Substitutions in a nanobody against CutA1

The target is CutA1, a divalent ion tolerance protein from Thermodesulfobacteriota.

Target sequence: MDVIIFYVTCGSEAEAQKIAKALLEERLIACANLYPAIKSLYWWEGKIQEDHEVVLIMKTRKDLAPKVTTRVKELHSYECPCILTFSVKEGYEPFIDWIKKETGG

Starting nanobody: EVQLVESGGGLVQPGGSLTLSCAASGSTFSERRMAWYRQAPGKKRELVAGINTDGDTLYMDSVKGRFTISRDNAKNSVYLQMNSLRAEDTAVYYCAARARGNYPLYYWGQGTLVTVSS

The predicted pose of the binder on its target:
Amino acid sequence: MDVIIFYVTCGSEAEAQKIAKALLEERLIACANLYPAIKSLYWWEGKIQEDHEVVLIMKTRKDLAPKVTTRVKELHSYECPCILTFSVKEGYEPFIDWIKKETGG
Amino acid sequence: EVQLVESGGGLVQPGGSLTLSCAASGSTFSERRMAWYRQAPGKKRELVAGINTDGDTLYMDSVKGRFTISRDNAKNSVYLQMNSLRAEDTAVYYCAARARGNYPLYYWGQGTLVTVSS
Repeated sequence: MDVIIFYVTCGSEAEAQKIAKALLEERLIACANLYPAIKSLYWWEGKIQEDHEVVLIMKTRKDLAPKVTTRVKELHSYECPCILTFSVKEGYEPFIDWIKKETGG
Repeated sequence: EVQLVESGGGLVQPGGSLTLSCAASGSTFSERRMAWYRQAPGKKRELVAGINTDGDTLYMDSVKGRFTISRDNAKNSVYLQMNSLRAEDTAVYYCAARARGNYPLYYWGQGTLVTVSS
């Protein structure tokens, strides 16, 4: 399967929108979904901390993943942002074809 | 990038007080967890006090009730009020800013020396 899903966390919806719009304009992704309010839990100095964050989901061609990663890192305000990918095992073929078309495939 | 500059250290008598200040550069201060650490000669750097983005605080046991951490987001500053100082509080005190997000990176200041001596 030659499409991939990005999972990125951001500090604000405005940041997630900025990243999504830039990557759409550059044809590095076909579309984005934003989950505007999540809780993030993680350790700080022996205590579990809780933050509000935004999840940015992006769909693109697998071969664009290095460029997307680089571009997200450039635009992201975090020093070490969460930028992860999930392989797409199978999918609805017309949607897969659309992802490729939108990203210059 | 965050740059941190501590000030307010010096020589003080036992039982005395000092206020340490830390000025941070950058527009992301309000989104960062801040802390004071200290390092006495021959010892490892240890957490003294921390303050979360919402103002929640934490303290090492030996300073509870004597030290108070606070922040002023408008001035990009964090403070450590140290009261009832003891000889064992003698150390270089470092301001630390935690990177935003879940990944544990820290920025450190240069340190300010506090000496508690008669």

The site combines an aromatic and acidic patch, mostly on strands (target Tyr42, Trp44, Glu45 and Asp51), with a loop running from Ser77 to Cys80. Numbering is sequential along each chain and follows no antibody scheme. Every structure and effect on binding described here is computed, not measured. Each mutant is compared with its parent, the best design so far, and all substitutions are in the binder.

1. R33A/T53I/D54R alters CDR1 and CDR2. Arg33 touches target Trp44, hydrogen-bonds to Tyr42 and pairs with Asp51, while Thr53 and Asp54 have no lasting contacts. The mutant is predicted to bind more tightly and becomes the parent. Ala33 still meets target Trp44, Ile53 grazes Asp51, and Arg54 bonds to Asp51 and the Glu50 backbone. The salt bridge may be better placed coming from CDR2.

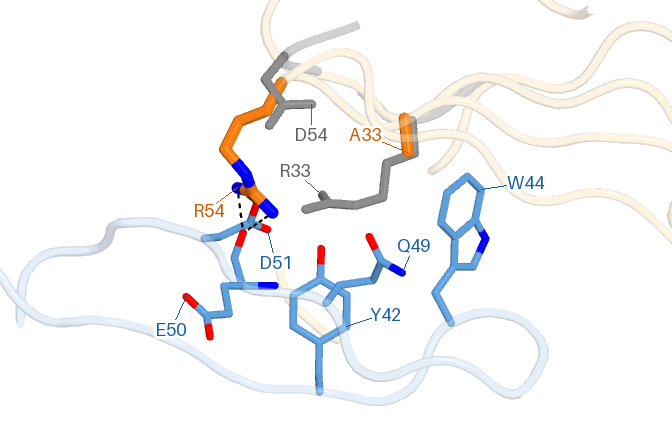
R33A and D54R are shown with old side chains gray, new ones orange, and target Tyr42, Trp44, Glu50 and Asp51 blue. Each close-up shows one of several predicted models, with close polar atoms joined by dashes; the text follows the consensus of the predictions, so the two can differ.

2. In L58I/A99M/P104N, Leu58 starts against target Trp44, Ala99 against Glu79, and Pro104 without a partner. The combination is computed to be favorable and is carried forward. Ile58 adds target Lys47, Met99 lies against Glu79, and Asn104 brushes Trp43. Binder Arg98 gains a hydrogen bond to target Tyr42, and binder Arg100 pairs its backbone with those of Glu79 and Cys80, suggesting a better-seated CDR3.

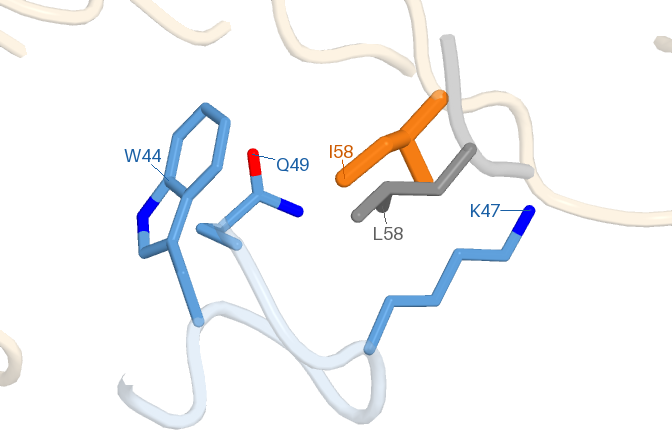
L58I is shown with target Trp44, Lys47 and Gln49.

3. A33P/R98K/M99A replaces Ala33 on target Trp44, Met99 on Glu79, and Arg98, which contacts Tyr42, Trp44 and Asp51. This mutant is expected to be a much weaker binder. Pro33 and Ala99 keep the same partners, but Lys98 retains only target Trp44. Those lost contacts, proline's backbone constraint or the smaller residue 99 could each be responsible.

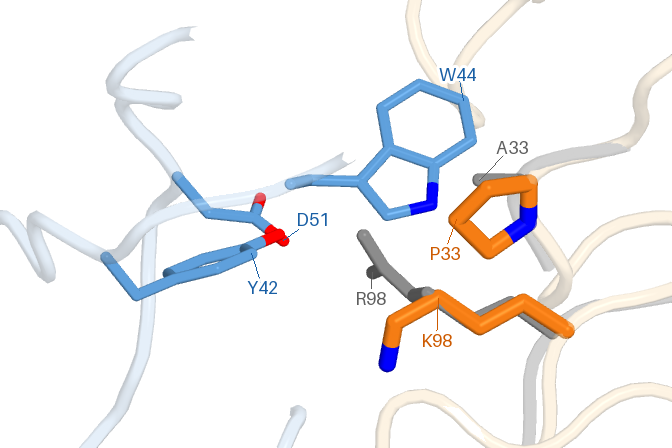
R98K and A33P appear beside target Tyr42, Trp44 and Asp51.

4. R32Y/I58M/Y103W changes Arg32, salt-bridged to target Glu79, along with Ile58 on Trp44 and Lys47 and Tyr103 on Tyr42. The set is expected to hurt greatly. No reliable complex emerges, so new contacts are unknown, although tyrosine cannot supply the charge that paired with Glu79.

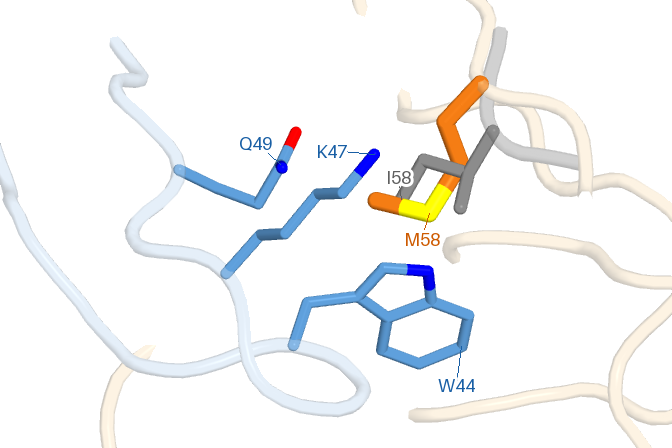
I58M is drawn with target Trp44, Lys47 and Gln49.

5. R54H/I58Y/M99K exchanges the residues facing target Glu50 and Asp51, Trp44 and Lys47, and Glu79, respectively. It is computed to be strongly unfavorable. Tyr58 adds a hydrogen bond to target Gln49, but His54 only skims Glu50 and Asp51, and binder Arg98 and Arg100 each lose a hydrogen bond. Histidine, shorter and mostly neutral, is probably a poor substitute for arginine beside a carboxylate.

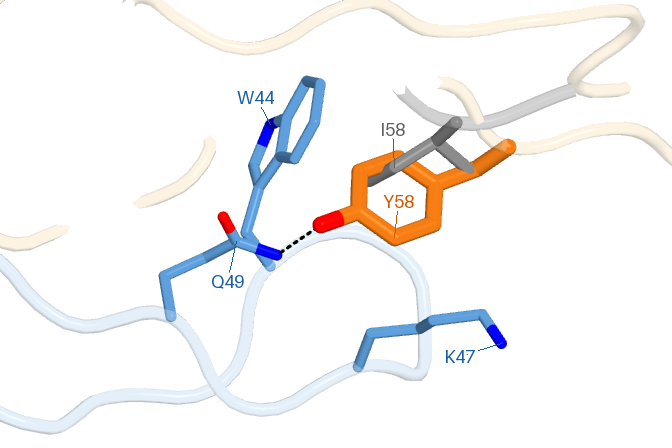
I58Y is shown near target Trp44, Lys47 and Gln49.

6. R54D/R98L/M99A replaces both arginines paired with target Asp51, plus Met99 on Glu79. The mutant is predicted to bind far more weakly and cannot be placed with confidence. Putting negative charge near an acidic strand plausibly adds to any cost of shortening residue 99.

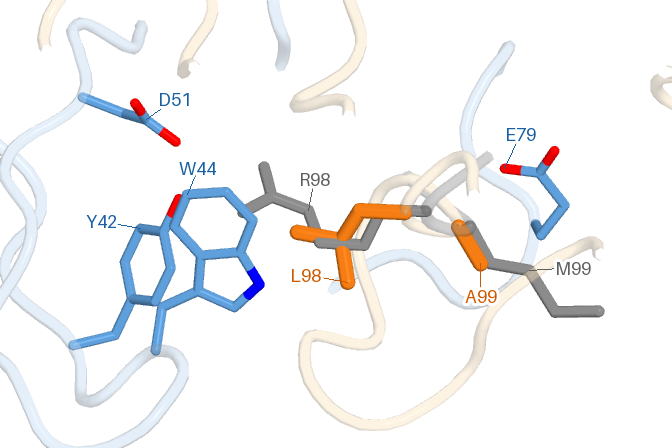
R98L and M99A appear with target Tyr42, Trp44, Asp51 and Glu79.

7. In R32K/N102G/Y106G, Arg32 initially pairs with target Glu79, Asn102 touches Cys80, and Tyr106 hydrogen-bonds to Trp44 and Glu45. A much weaker binder is expected, and its position on the target is uncertain. The two glycines remove contacting side chains and may make CDR3 too flexible.

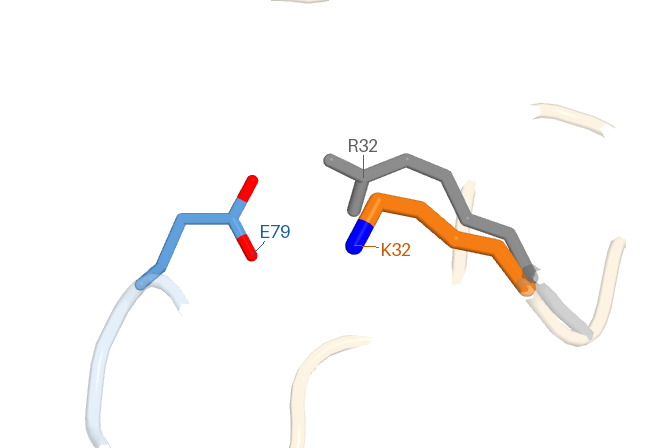
R32K is overlaid on the parent's pose beside target Glu79.

8. R54N/M99K/Y103F alters Arg54 at target Glu50 and Asp51, Met99 at Glu79, and Tyr103 at Tyr42. These substitutions are expected to hurt. Asn54 keeps the bond to the target's Glu50 backbone, Lys99 stays against Glu79, and Phe103 moves to Cys80. A neutral amide cannot form the Asp51 salt bridge, which may explain part of the loss.

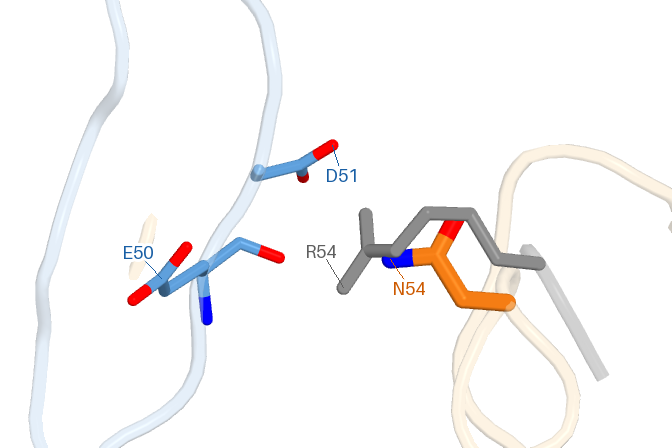
R54N is drawn with target Glu50 and Asp51.

9. I58L/R100A/Y103F changes Ile58 on target Trp44 and Lys47, Tyr103 on Tyr42, and Arg100, which runs along Ser77 to Cys80. The result is computed to be highly unfavorable, with no dependable binding geometry. The other two changes are conservative, so suspicion falls on Ala100, probably too short to reach target Ser77 and Tyr78.

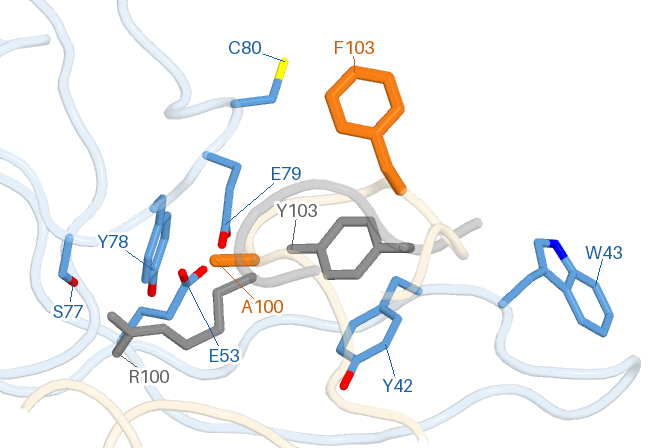
R100A and Y103F are shown with target Tyr42 and Ser77 through Cys80.

10. T28S/R98D/M99A replaces Thr28, which has no regular partner, Arg98 at target Tyr42, Trp44 and Asp51, and Met99 at Glu79. Far weaker binding is predicted, and the complex is poorly defined. Asp98 could repel target Asp51, but its effect cannot be separated from that of M99A.

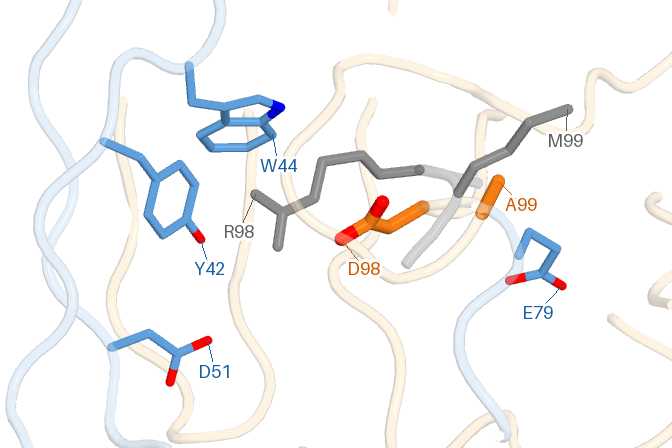
R98D and M99A appear beside target Tyr42, Trp44, Asp51 and Glu79.

11. R98K/R100P/Y106L alters Arg98 on the target's strands, Arg100 along its Glu79 loop, and Tyr106 at Trp44 and Glu45. The mutant is expected to be a far weaker binder and has no trustworthy placement. Proline lacks the amide hydrogen used in backbone pairing, and leucine lacks tyrosine's hydroxyl, so hydrogen bonding may suffer on both sides of the site.

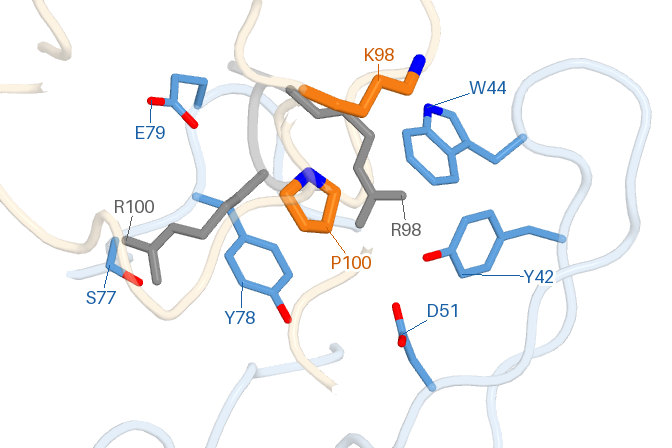
R100P and R98K are overlaid on the parent's pose near target Tyr42, Trp44, Asp51 and Glu79.

12. R54D/M99A/N104P restores three starting residues at positions touching target Glu50 and Asp51, Glu79 and, faintly, Trp43. The mutant is predicted to bind more weakly. Asp54 and Pro104 find no stable partners, and Ala99 scarcely reaches Glu79. The nanobody shifts, its Arg100 giving up two bonds to the target loop and pairing with Asp51, perhaps as partial compensation.

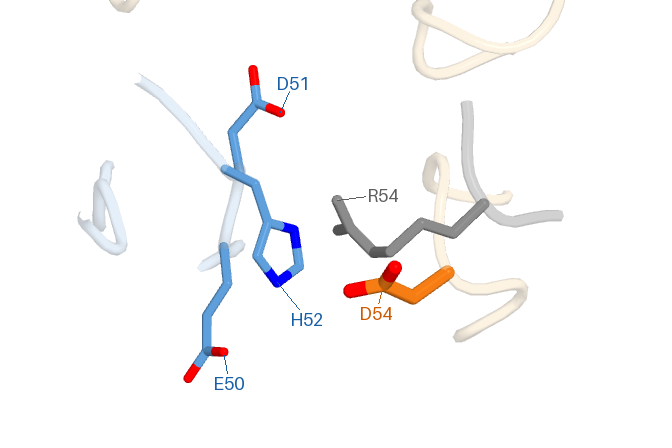
R54D is shown with target Glu50, Asp51 and His52.

13. Y107N replaces a CDR3 tyrosine that rests on target Glu79 and hydrogen-bonds to it. This single substitution is expected to hurt severely. Asn107 hardly meets Glu79, and binder Arg54 loses its bonds to target Glu50 and Asp51. The large ring probably helps orient the whole nanobody.

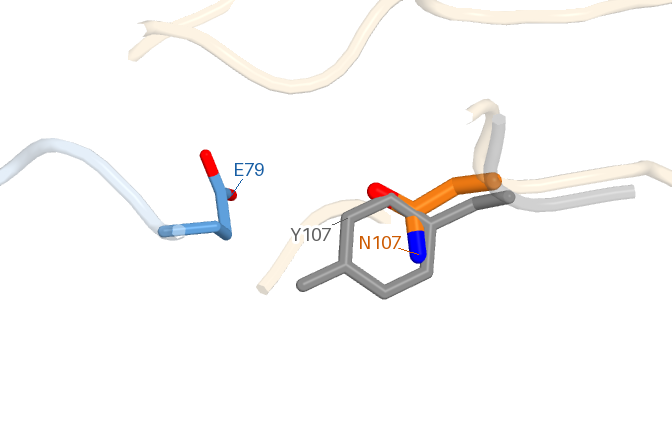
Y107N is drawn beside target Glu79.

14. R98G removes a side chain that lies against target Tyr42 and Trp44, hydrogen-bonds to Tyr42 and pairs with Asp51. The substitution is expected to help, and the mutant becomes the parent. Gly98 makes no persistent contact, but binder Tyr103 gains packing and a backbone hydrogen bond with target Trp44, and binder Arg100 gains a salt bridge to Glu79. Binder Arg100 and Tyr107 each lose a hydrogen bond. Glycine may give CDR3 the room or flexibility to settle against the target.

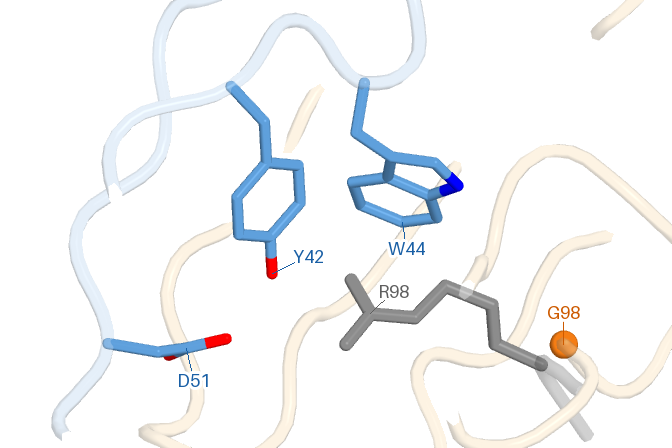
R98G is shown with target Tyr42, Trp44 and Asp51.

15. R100F/N104I/Y107N changes Arg100 on the target loop, Tyr107 on Glu79, and Asn104, which now touches Trp44 and bonds to the Trp43 backbone. The combination is computed to be very unfavorable, leaving no convincing complex. Y107N was costly alone in the previous parent, and the two hydrophobic replacements probably forfeit polar contacts as well.

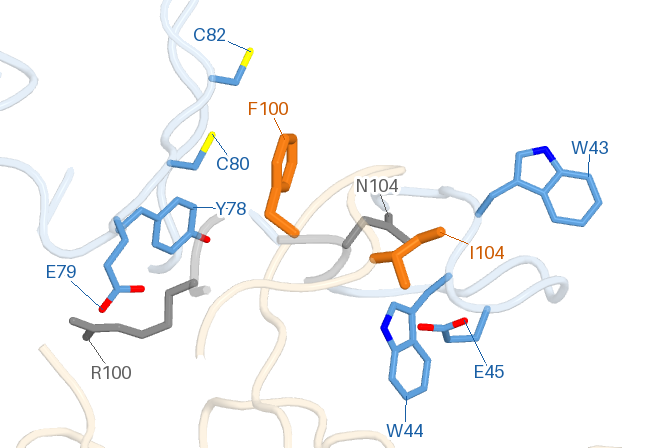
R100F and N104I are overlaid on the parent's pose with target Trp43, Trp44, Tyr78 and Glu79.

16. M99A shortens the side chain lying against target Glu79. The mutant is predicted to bind much more weakly. Ala99 makes only marginal contact, and a restored hydrogen bond from binder Tyr107 to Glu79 does not compensate. Methionine's long, nonpolar packing surface appears important, so the losses in mutants 3, 6 and 10 need not arise from position 98.

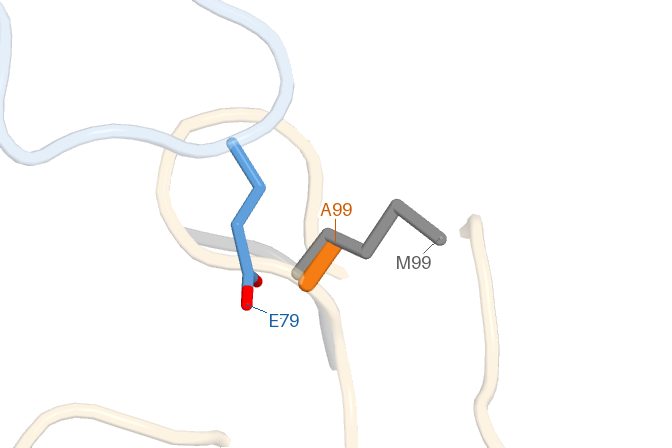
M99A appears beside target Glu79.

17. I58L/R100E/Y103F replaces Ile58 on target Trp44 and Lys47, Tyr103 on Tyr42 and Trp44, and Arg100, salt-bridged to Glu79. A far weaker binder is expected, with contacts too uncertain to describe. Repulsion between binder Glu100 and target Glu79 is a likely contributor, although position 100 is never changed alone.

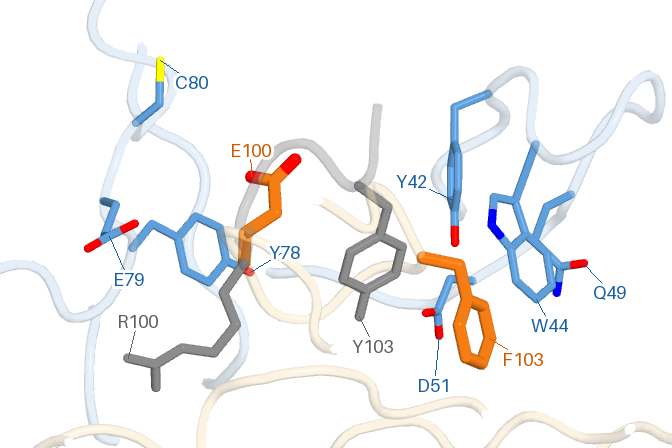
R100E and Y103F are drawn with target Tyr42, Trp44, Tyr78 and Glu79.

The best design is mutant 14, carrying R33A/T53I/D54R/L58I/R98G/A99M/P104N. It is predicted to bind far more tightly than the starting nanobody, with moderate confidence in the modelled interface.

Final sequence: EVQLVESGGGLVQPGGSLTLSCAASGSTFSERAMAWYRQAPGKKRELVAGINIRGDTIYMDSVKGRFTISRDNAKNSVYLQMNSLRAEDTAVYYCAAGMRGNYNLYYWGQGTLVTVSS

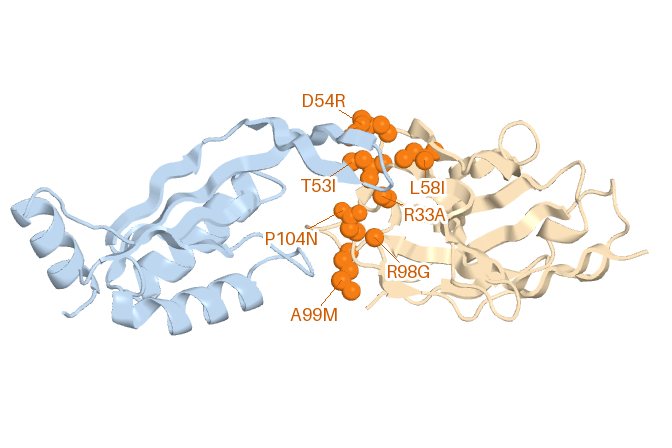
The final complex shows the target in pale blue, the binder in pale orange, and side chains that differ from the start as orange spheres.

The predictions favor a binder that surrounds target Glu79 with positive charge from Arg32 and Arg100 and large packing side chains from Met99 and Tyr107, while its CDR3 backbone pairs with the target loop. Single substitutions support Met99 and Tyr107; the case for the arginines rests on combined changes. On the strands, the predictions favor binder Arg54 opposite target Asp51, nonpolar Ala33 and Ile58 against Trp44, and hydrogen bonds from binder Tyr103, Asn104 and Tyr106 to target Trp43 through Glu45. At binder position 98, glycine is preferred to arginine despite making less contact. The changes to avoid are small side chains at 99 or 107 and, less certainly, acidic residues facing target Asp51 or Glu79 and replacement of binder Arg32, Arg54, Arg100 or Tyr106.